The starting design is an 88-residue helical minibinder that rests its third and fourth helices against a pterin cluster protein from an unclassified Haloferax, possibly a single domain of that protein. All the structures and binding outcomes described here come from a prediction model, with nothing measured.

Target: MTTTVEVNLTGHVRSAAGTHQVEFTFAGETLRAFLDAFFEAYDVRDLVIAEREADATTRGWARVEQPPGTWRKNPEGEQTRPYARVLVNGVFNENLDGFDTLLEDGDRVALMKPFLYCV

Starting binder: SMSLKDALRILKNLLRKIKEDKATQAQIKKVLEIVHPNVTEHKDLSDALTDIIDVFSSTPKLSKLSQIKLVEMAIRMTEVAIIKEANQ

Folding the sequences together gives this model.
Amino acid sequence: MTTTVEVNLTGHVRSAAGTHQVEFTFAGETLRAFLDAFFEAYDVRDLVIAEREADATTRGWARVEQPPGTWRKNPEGEQTRPYARVLVNGVFNENLDGFDTLLEDGDRVALMKPFLYCV
Amino acid sequence: SMSLKDALRILKNLLRKIKEDKATQAQIKKVLEIVHPNVTEHKDLSDALTDIIDVFSSTPKLSKLSQIKLVEMAIRMTEVAIIKEANQ
């Protein structure tokens, strides 16, 4: 089973990839499967995915943890570590099912660098 | 010319309008484009605005929550720039 999406590369990700839009086909149907395949083709993983929280905390000195395979919304008022800020049809993945979000043919997926100071 | 505190005031007013359903996506983009050239000496803020404006340009219909989140990012980066300037 394959899924084809329209990928919009924005800001720093656009500059690093050398293009701003590409139609991309991948095996599977999840945002996770898309990202895994996309990062094999385009060397932009480090701009899109935040692995560690080293400098995510700016106030309150909150610790954050990025759980494997599952997105969780941080509690209100706590500093979050950056992870992926991916838009699916204009909606951030944190307001969907995170990396488990299902994609369909013709979906628009926008990739941007997560800013460390945002909560 | 626009100070960082002026930029912050403008962005906070914009956020209020978005929450009140009084700003279109095109209007939001235009406000960000007015602020951006006035903060070029603040590299992290300028880079963030470049990225945010690019998202508004490349995404035909952002949800209201996404518009709010993007402008909140701009506000936070402006607040950080104000703190950095005060600590010089």
């Amino acid at each position: 089973m394959t899924t084809t999406v329209e990928v919009n590369l924005t800001g720093h990700v656009r500059s690093a990839a050398g293009t701003h839009q590409v139609e991309f086909t991948f095996a599977g149907e999840t945002l996770r499967a898309f990202l895994d395949a996309f990062f094999e083709a385009y060397d932009v993983r480090d701009l899109v995915i935040a692995e560690r929280e080293a400098d995510a905390t700016t106030r309150g000195w909150a610790r954050v943890e990025q759980p494997p395979g599952t997105w969780r919304k941080n509690p209100e008022g706590e500093q979050t570590r950056p992870y992926a800020r991916v838009l699916v049809n204009g909606v951030f993945n944190e307001n969907l099912d995170g990396f488990d979000t299902l994609l369909e043919d013709g979906d628009r997926v926008a990739l941007m660098k997560p800013f460390l100071y945002c909560v | 010319s626009m100070s960082l505190k002026d930029a912050l005031r403008i962005l906070k007013n914009l956020l209020r309008k978005i929450k009140e359903d009084k700003a279109t996506q095109a209007q939001i983009k235009k406000v960000l484009e007015i602020v951006h050239p006035n903060v070029t000496e603040h590299k992290d803020l300028s880079d963030a605005l470049t990225d945010i404006i690019d998202v508004f340009s490349s995404t035909p219909k952002l949800s209201k929550l996404s518009q709010i989140k993007l402008v909140e990012m701009a506000i936070r980066m402006t607040e950080v720039a104000i703190i950095k300037e005060a600590n010089q």

On the binder's third helix, Asp47, Asp51 and Asp54 face the target's stretch from Thr10 to Arg14, while Ala48 and Val55 meet its Phe115 and Met112, respectively. The following loop runs past target Gly90, and the fourth helix sets Ser66, Lys69 and Leu70 around target Phe92. Each candidate adds mutations to the template, meaning the best design so far.

## Candidate 1: D54N, K69L, K84R

This trio ranks worse than the starting design. Binder Asp54 forms a salt bridge with target Arg14 and a hydrogen bond to the Gly11 backbone, but neutral asparagine keeps only the packing on Thr10. Leucine at 69 still touches target Phe92 but cannot pair with Glu94, and position 84 has no steady contact either way. The lost charge pairs are plausible causes, though their effects cannot be separated here.

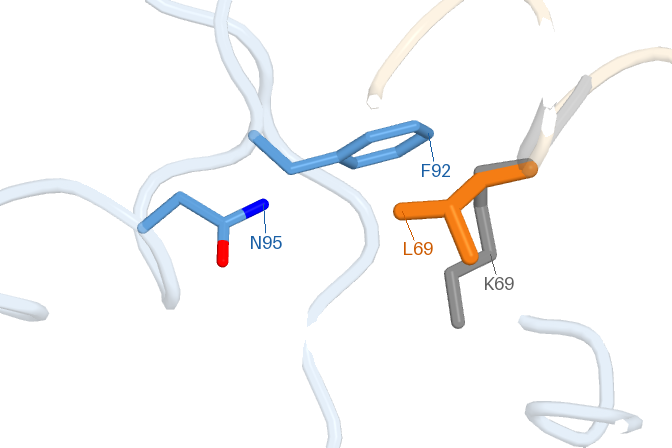
K69L beside target Phe92 and Asn95, with the old binder overlaid on the new pose and the old side chain in gray, the new in orange and target residues in blue. Throughout, dashed lines are the polar contacts of just the one model drawn; some don't hold up in repeat predictions, and the text doesn't count them.

## Candidate 2: D51Y

D51Y is predicted to be strongly deleterious. Binder Asp51 sits against target Gly11 and Phe115 and hydrogen-bonds to His12. With tyrosine, the model cannot place the binder reliably, so there are no new contacts to read. The ring may simply be too large for this spot.

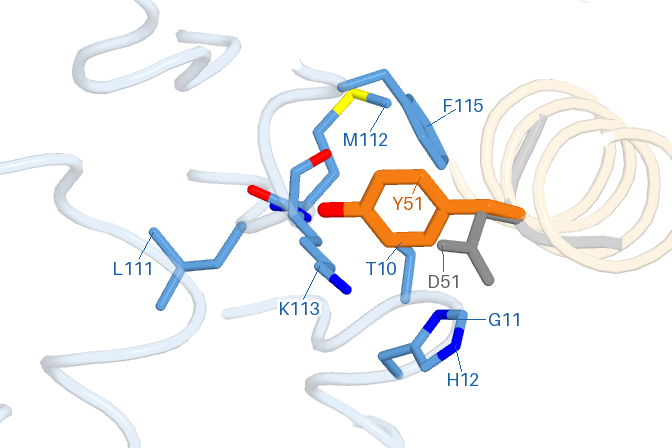
D51Y laid onto the template's pose, near target Gly11, His12 and Phe115.

## Candidate 3: D54Y

With D54Y, the binder is predicted to bind worse. Tyrosine packs against target Thr10 and His20 but gives up the links to Gly11 and Arg14, and binder Asp47 leaves target His12. Extra packing seems a poor trade for a well-placed carboxylate.

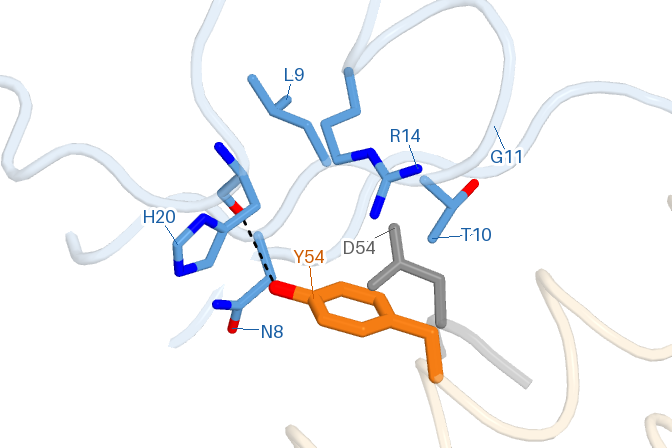
D54Y among target Thr10, Gly11, Arg14 and His20.

## Candidate 4: A48M, S63A, M77Q

Together, these mutations rank far better, and all three enter the template. Methionine at 48 offers target Phe115 a longer, flexible nonpolar side chain than alanine does. Position 63 keeps its hydrogen bond to target Gly90, which runs between backbones and needs no serine hydroxyl. Gln77 reaches target Tyr117, where methionine had no steady contact, and binder Leu62 picks up target Leu87. The added packing may explain the gain, but no single mutation can take the credit.

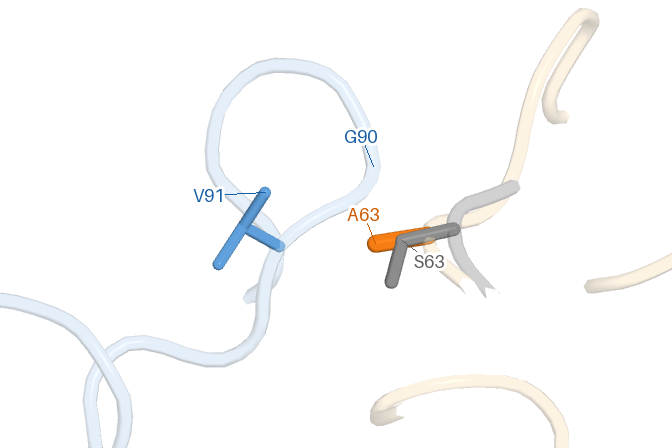
S63A next to target Gly90 and Val91.

## Candidate 5: S66G

S66G is far inferior to the new template by the score. Binder Ser66, on the fourth helix, hydrogen-bonds to the target backbone at Gly90 and Phe92 and packs against Phe92. Glycine only grazes them. Losing those bonds probably hurts, and glycine also tends to destabilize helices.

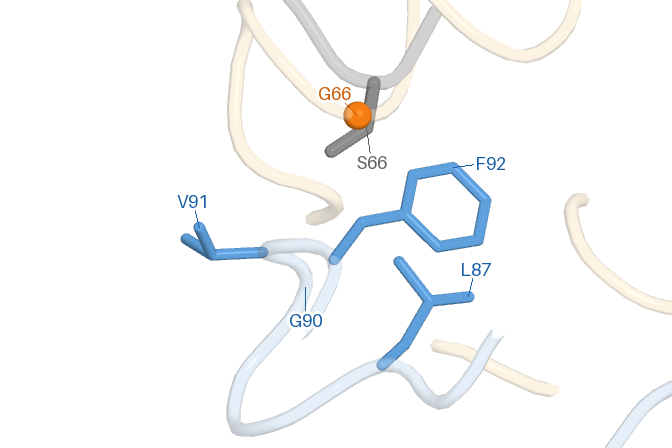
S66G facing target Gly90, Val91 and Phe92.

## Candidate 6: E72D

The design ranks far worse with E72D. Binder Glu72 only brushes target Val119, and the shorter aspartate has no steady partner. Binder Leu62 also loses target Leu87, but these small changes do not explain so large a drop.

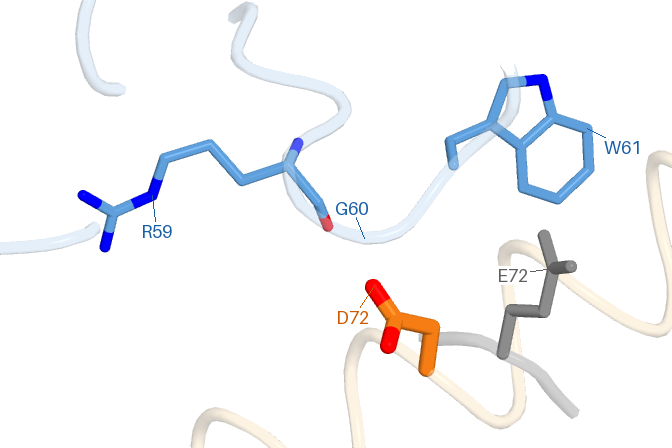
E72D with target Arg59, Gly60 and Trp61.

## Candidate 7: D54T, K69Q, E72K

This combination is predicted to bind far worse. Threonine at 54 loses the bonds to target Gly11 and Arg14, Gln69 trades the Glu94 salt bridge for a hydrogen bond to target Asn95, and Lys72 finds no steady contact. The binder shifts, loosening the hold of Asp47 and Asp51 on target His12. Any of the three charge changes could contribute.

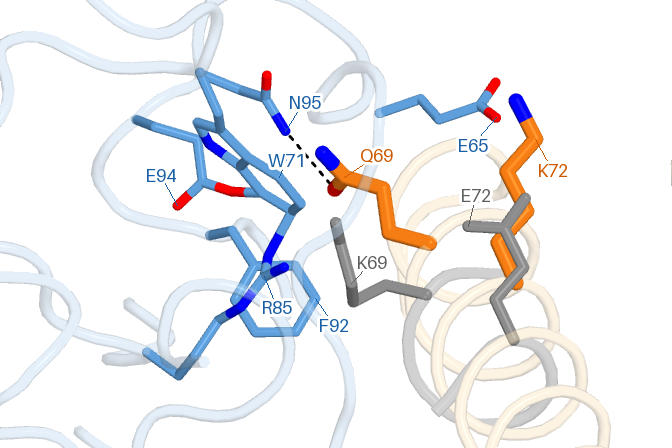
K69Q and E72K with target Arg85, Phe92, Glu94 and Asn95.

## Candidate 8: M48A, D54A, K61Q

These three mutations are predicted to be strongly deleterious. Ala48 still touches target Phe115 with a smaller side chain, and loop position 61 stays at the fringe of target Asn89 and Gly90. Ala54 cannot bond to target Gly11 or Arg14, and binder Asp51 loses its hydrogen bonds to target His12. The thinning of this polar network is a likely contributor.

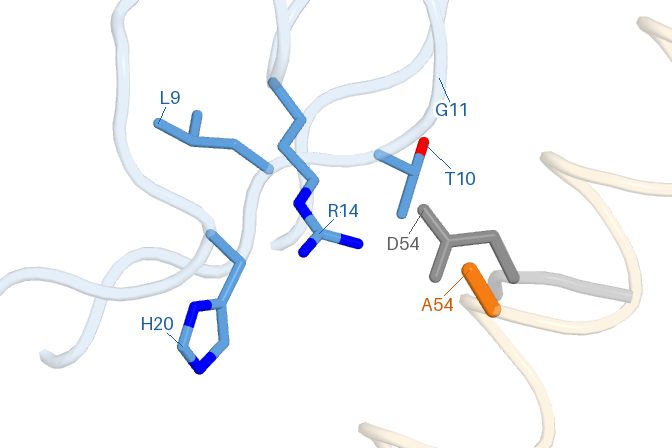
D54A near target Thr10, Gly11 and Arg14.

## Candidate 9: K69Q

On its own, K69Q ranks worse. Binder Lys69 lies near both target Glu94, which attracts it, and Arg85, which should repel it. Glutamine removes both effects, keeps the Phe92 packing and hydrogen-bonds to Asn95. The salt bridge appears to be worth more than that new bond and the relief from repulsion.

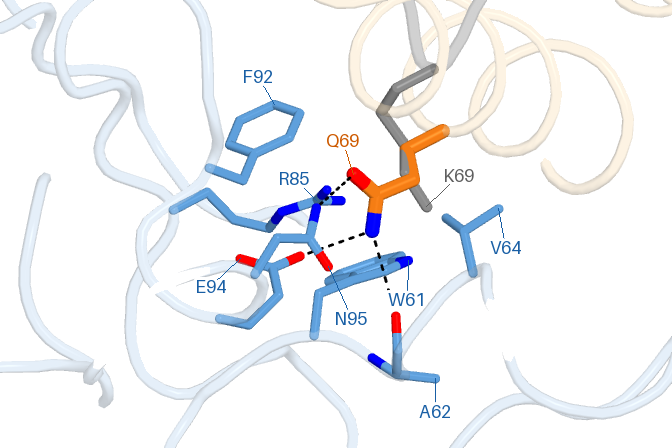
K69Q among target Arg85, Phe92, Glu94 and Asn95.

## Candidate 10: S58F, K61D, L62Y

By the score, this set is far inferior. Phe58, at the end of the third helix, reaches target Asn8, His20 and Ala110, all much more contact than serine's light touch. Tyr62 covers target Leu87 and Gly90, while Asp61 has no steady partner. The pose moves, and binder Asp51 loses its hydrogen bonds to target His12, although Asp47 gains one. The new rings may be pushing the binder out of position.

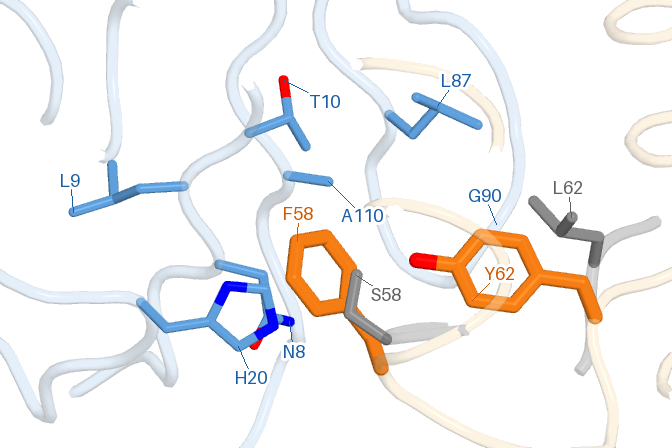
S58F and L62Y with target Asn8, His20, Leu87, Gly90 and Ala110.

## Candidate 11: D54S

D54S is predicted to bind far worse. Serine retains the packing on target Thr10 but neither bond to Gly11 or Arg14, and the binder shifts, with Asp47 leaving target His12. Every replacement tried at 54 loses those same bonds, suggesting that aspartate's charge and shape anchor the helix.

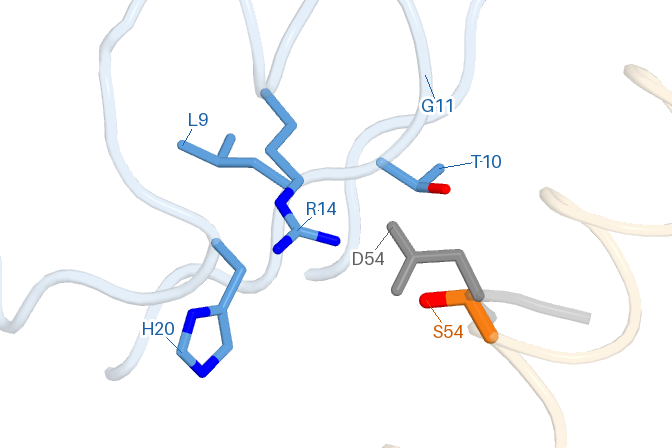
D54S beside target Thr10, Gly11 and Arg14.

## Candidate 12: M48I

M48I is predicted to be deleterious. Isoleucine still packs on target Phe115, though binder Leu62 loses target Leu87. The local contacts offer little explanation, but unbranched methionine may mold to the ring more easily.

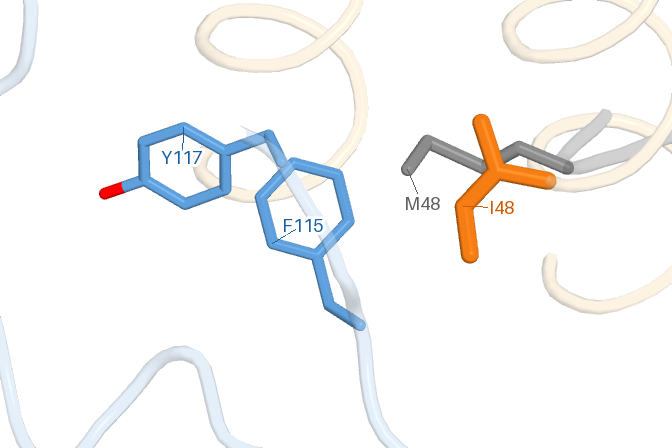
M48I with target Phe115 and Tyr117.

## Candidate 13: L70F

Introducing L70F makes the design rank far worse. Binder Leu70 fits against target Phe92 and Met112, and phenylalanine adds Leu87. However, the pose shifts and binder Asp51 loses its hydrogen bonds to target His12. This nonpolar patch seems to lack room for the larger ring.

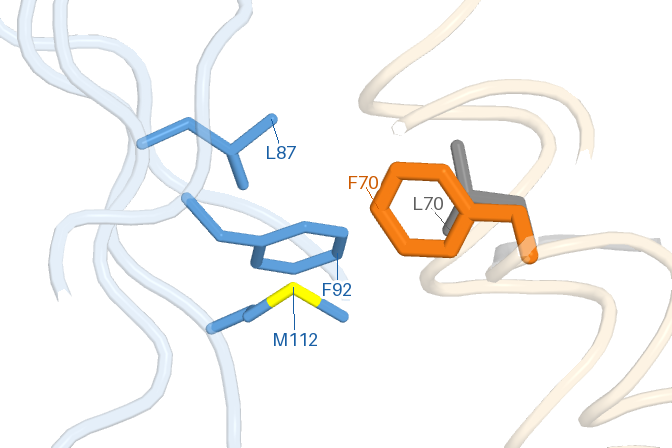
L70F against target Leu87, Phe92 and Met112.

## Candidate 14: D47I

The D47I candidate is far inferior by the score. Isoleucine packs on target His12 as aspartate does, while binder Asp51 stops packing there. The contacts hardly account for the size of the loss, though histidine may prefer a polar, acidic neighbor.

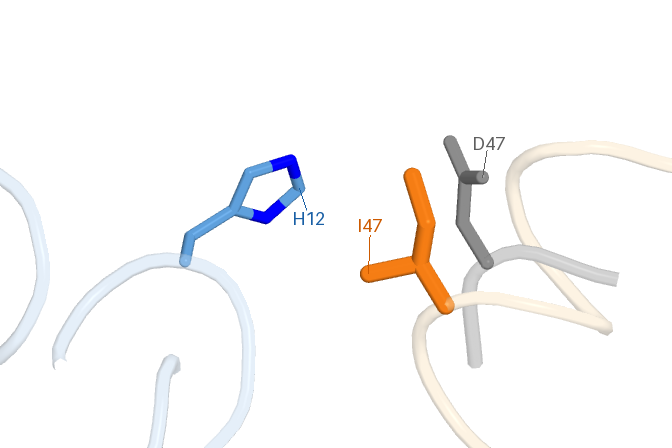
D47I next to target His12.

## Candidate 15: D51S

D51S is predicted to be beneficial, and it joins the template. Serine gives up aspartate's hydrogen bonds to target His12, forms one to Thr10 and stays against Phe115. As the pose adjusts, binder Asp47 hydrogen-bonds to His12, Val55 takes over target Leu87 from Leu62, and Ser58 packs on target Asn8. A small polar residue may let the helix settle more comfortably, which also fits the result with bulky tyrosine. The bonds between Asp51 and His12 are evidently replaceable.

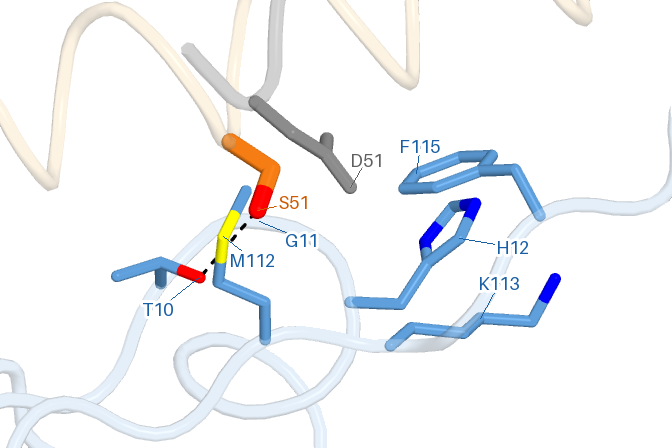
D51S among target Thr10, Gly11, His12 and Phe115.

## Candidate 16: K43R, L62M, S66Q

Compared with the updated template, this trio ranks far worse. Arg43 loses lysine's faint touch on target His12, and Met62 only skims target Gly90, where leucine packs. Gln66 contacts target Val91 and bonds to the Phe92 backbone in place of Gly90. Binder Ala63 also loses its bond to Gly90, and Asp47 leaves target His12. Glutamine may be too long for this close approach, but its effect is not isolated.

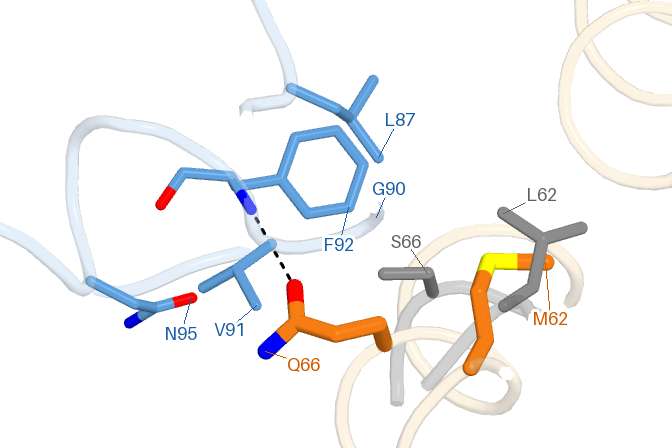
S66Q and L62M near target Gly90, Val91 and Phe92.

## What the target wants

The best design is candidate 15, which carries A48M, D51S, S63A and M77Q. It ranks far better than the start and has a confidently predicted interface.

Final binder: SMSLKDALRILKNLLRKIKEDKATQAQIKKVLEIVHPNVTEHKDLSDMLTSIIDVFSSTPKLAKLSQIKLVEMAIRQTEVAIIKEANQ

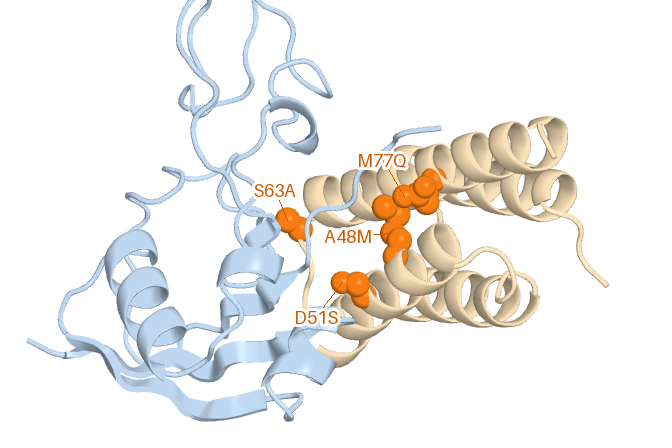
The final complex, with the target in pale blue, the binder in pale orange and side chains that differ from the start as orange spheres.

On the third helix, the predictions favor aspartate at 54 for target Gly11 and Arg14, aspartate at 47 for His12, and a small serine at 51 for Thr10. Flexible methionine at 48 suits target Phe115, while binder Val55 and Leu70 cover the nonpolar patch formed by target Leu87, Phe92 and Met112.

At target Gly90, they favor a close approach, with hydrogen bonds from the backbone of binder Ala63 and from Ser66. Binder position 69 does best as a lysine paired with target Glu94. Farther along, binder Arg76 and Val80 meet target Tyr117, and Ile83 and Lys84 meet Val119, though none of these is tested alone.

The predictions argue against removing the charges at binder positions 47, 54 and 69, shortening Glu72, putting glycine at 66, or placing aromatic rings at 51, 54 or 70. On this surface, the model favors modest side chains with well-matched polar partners over added bulk.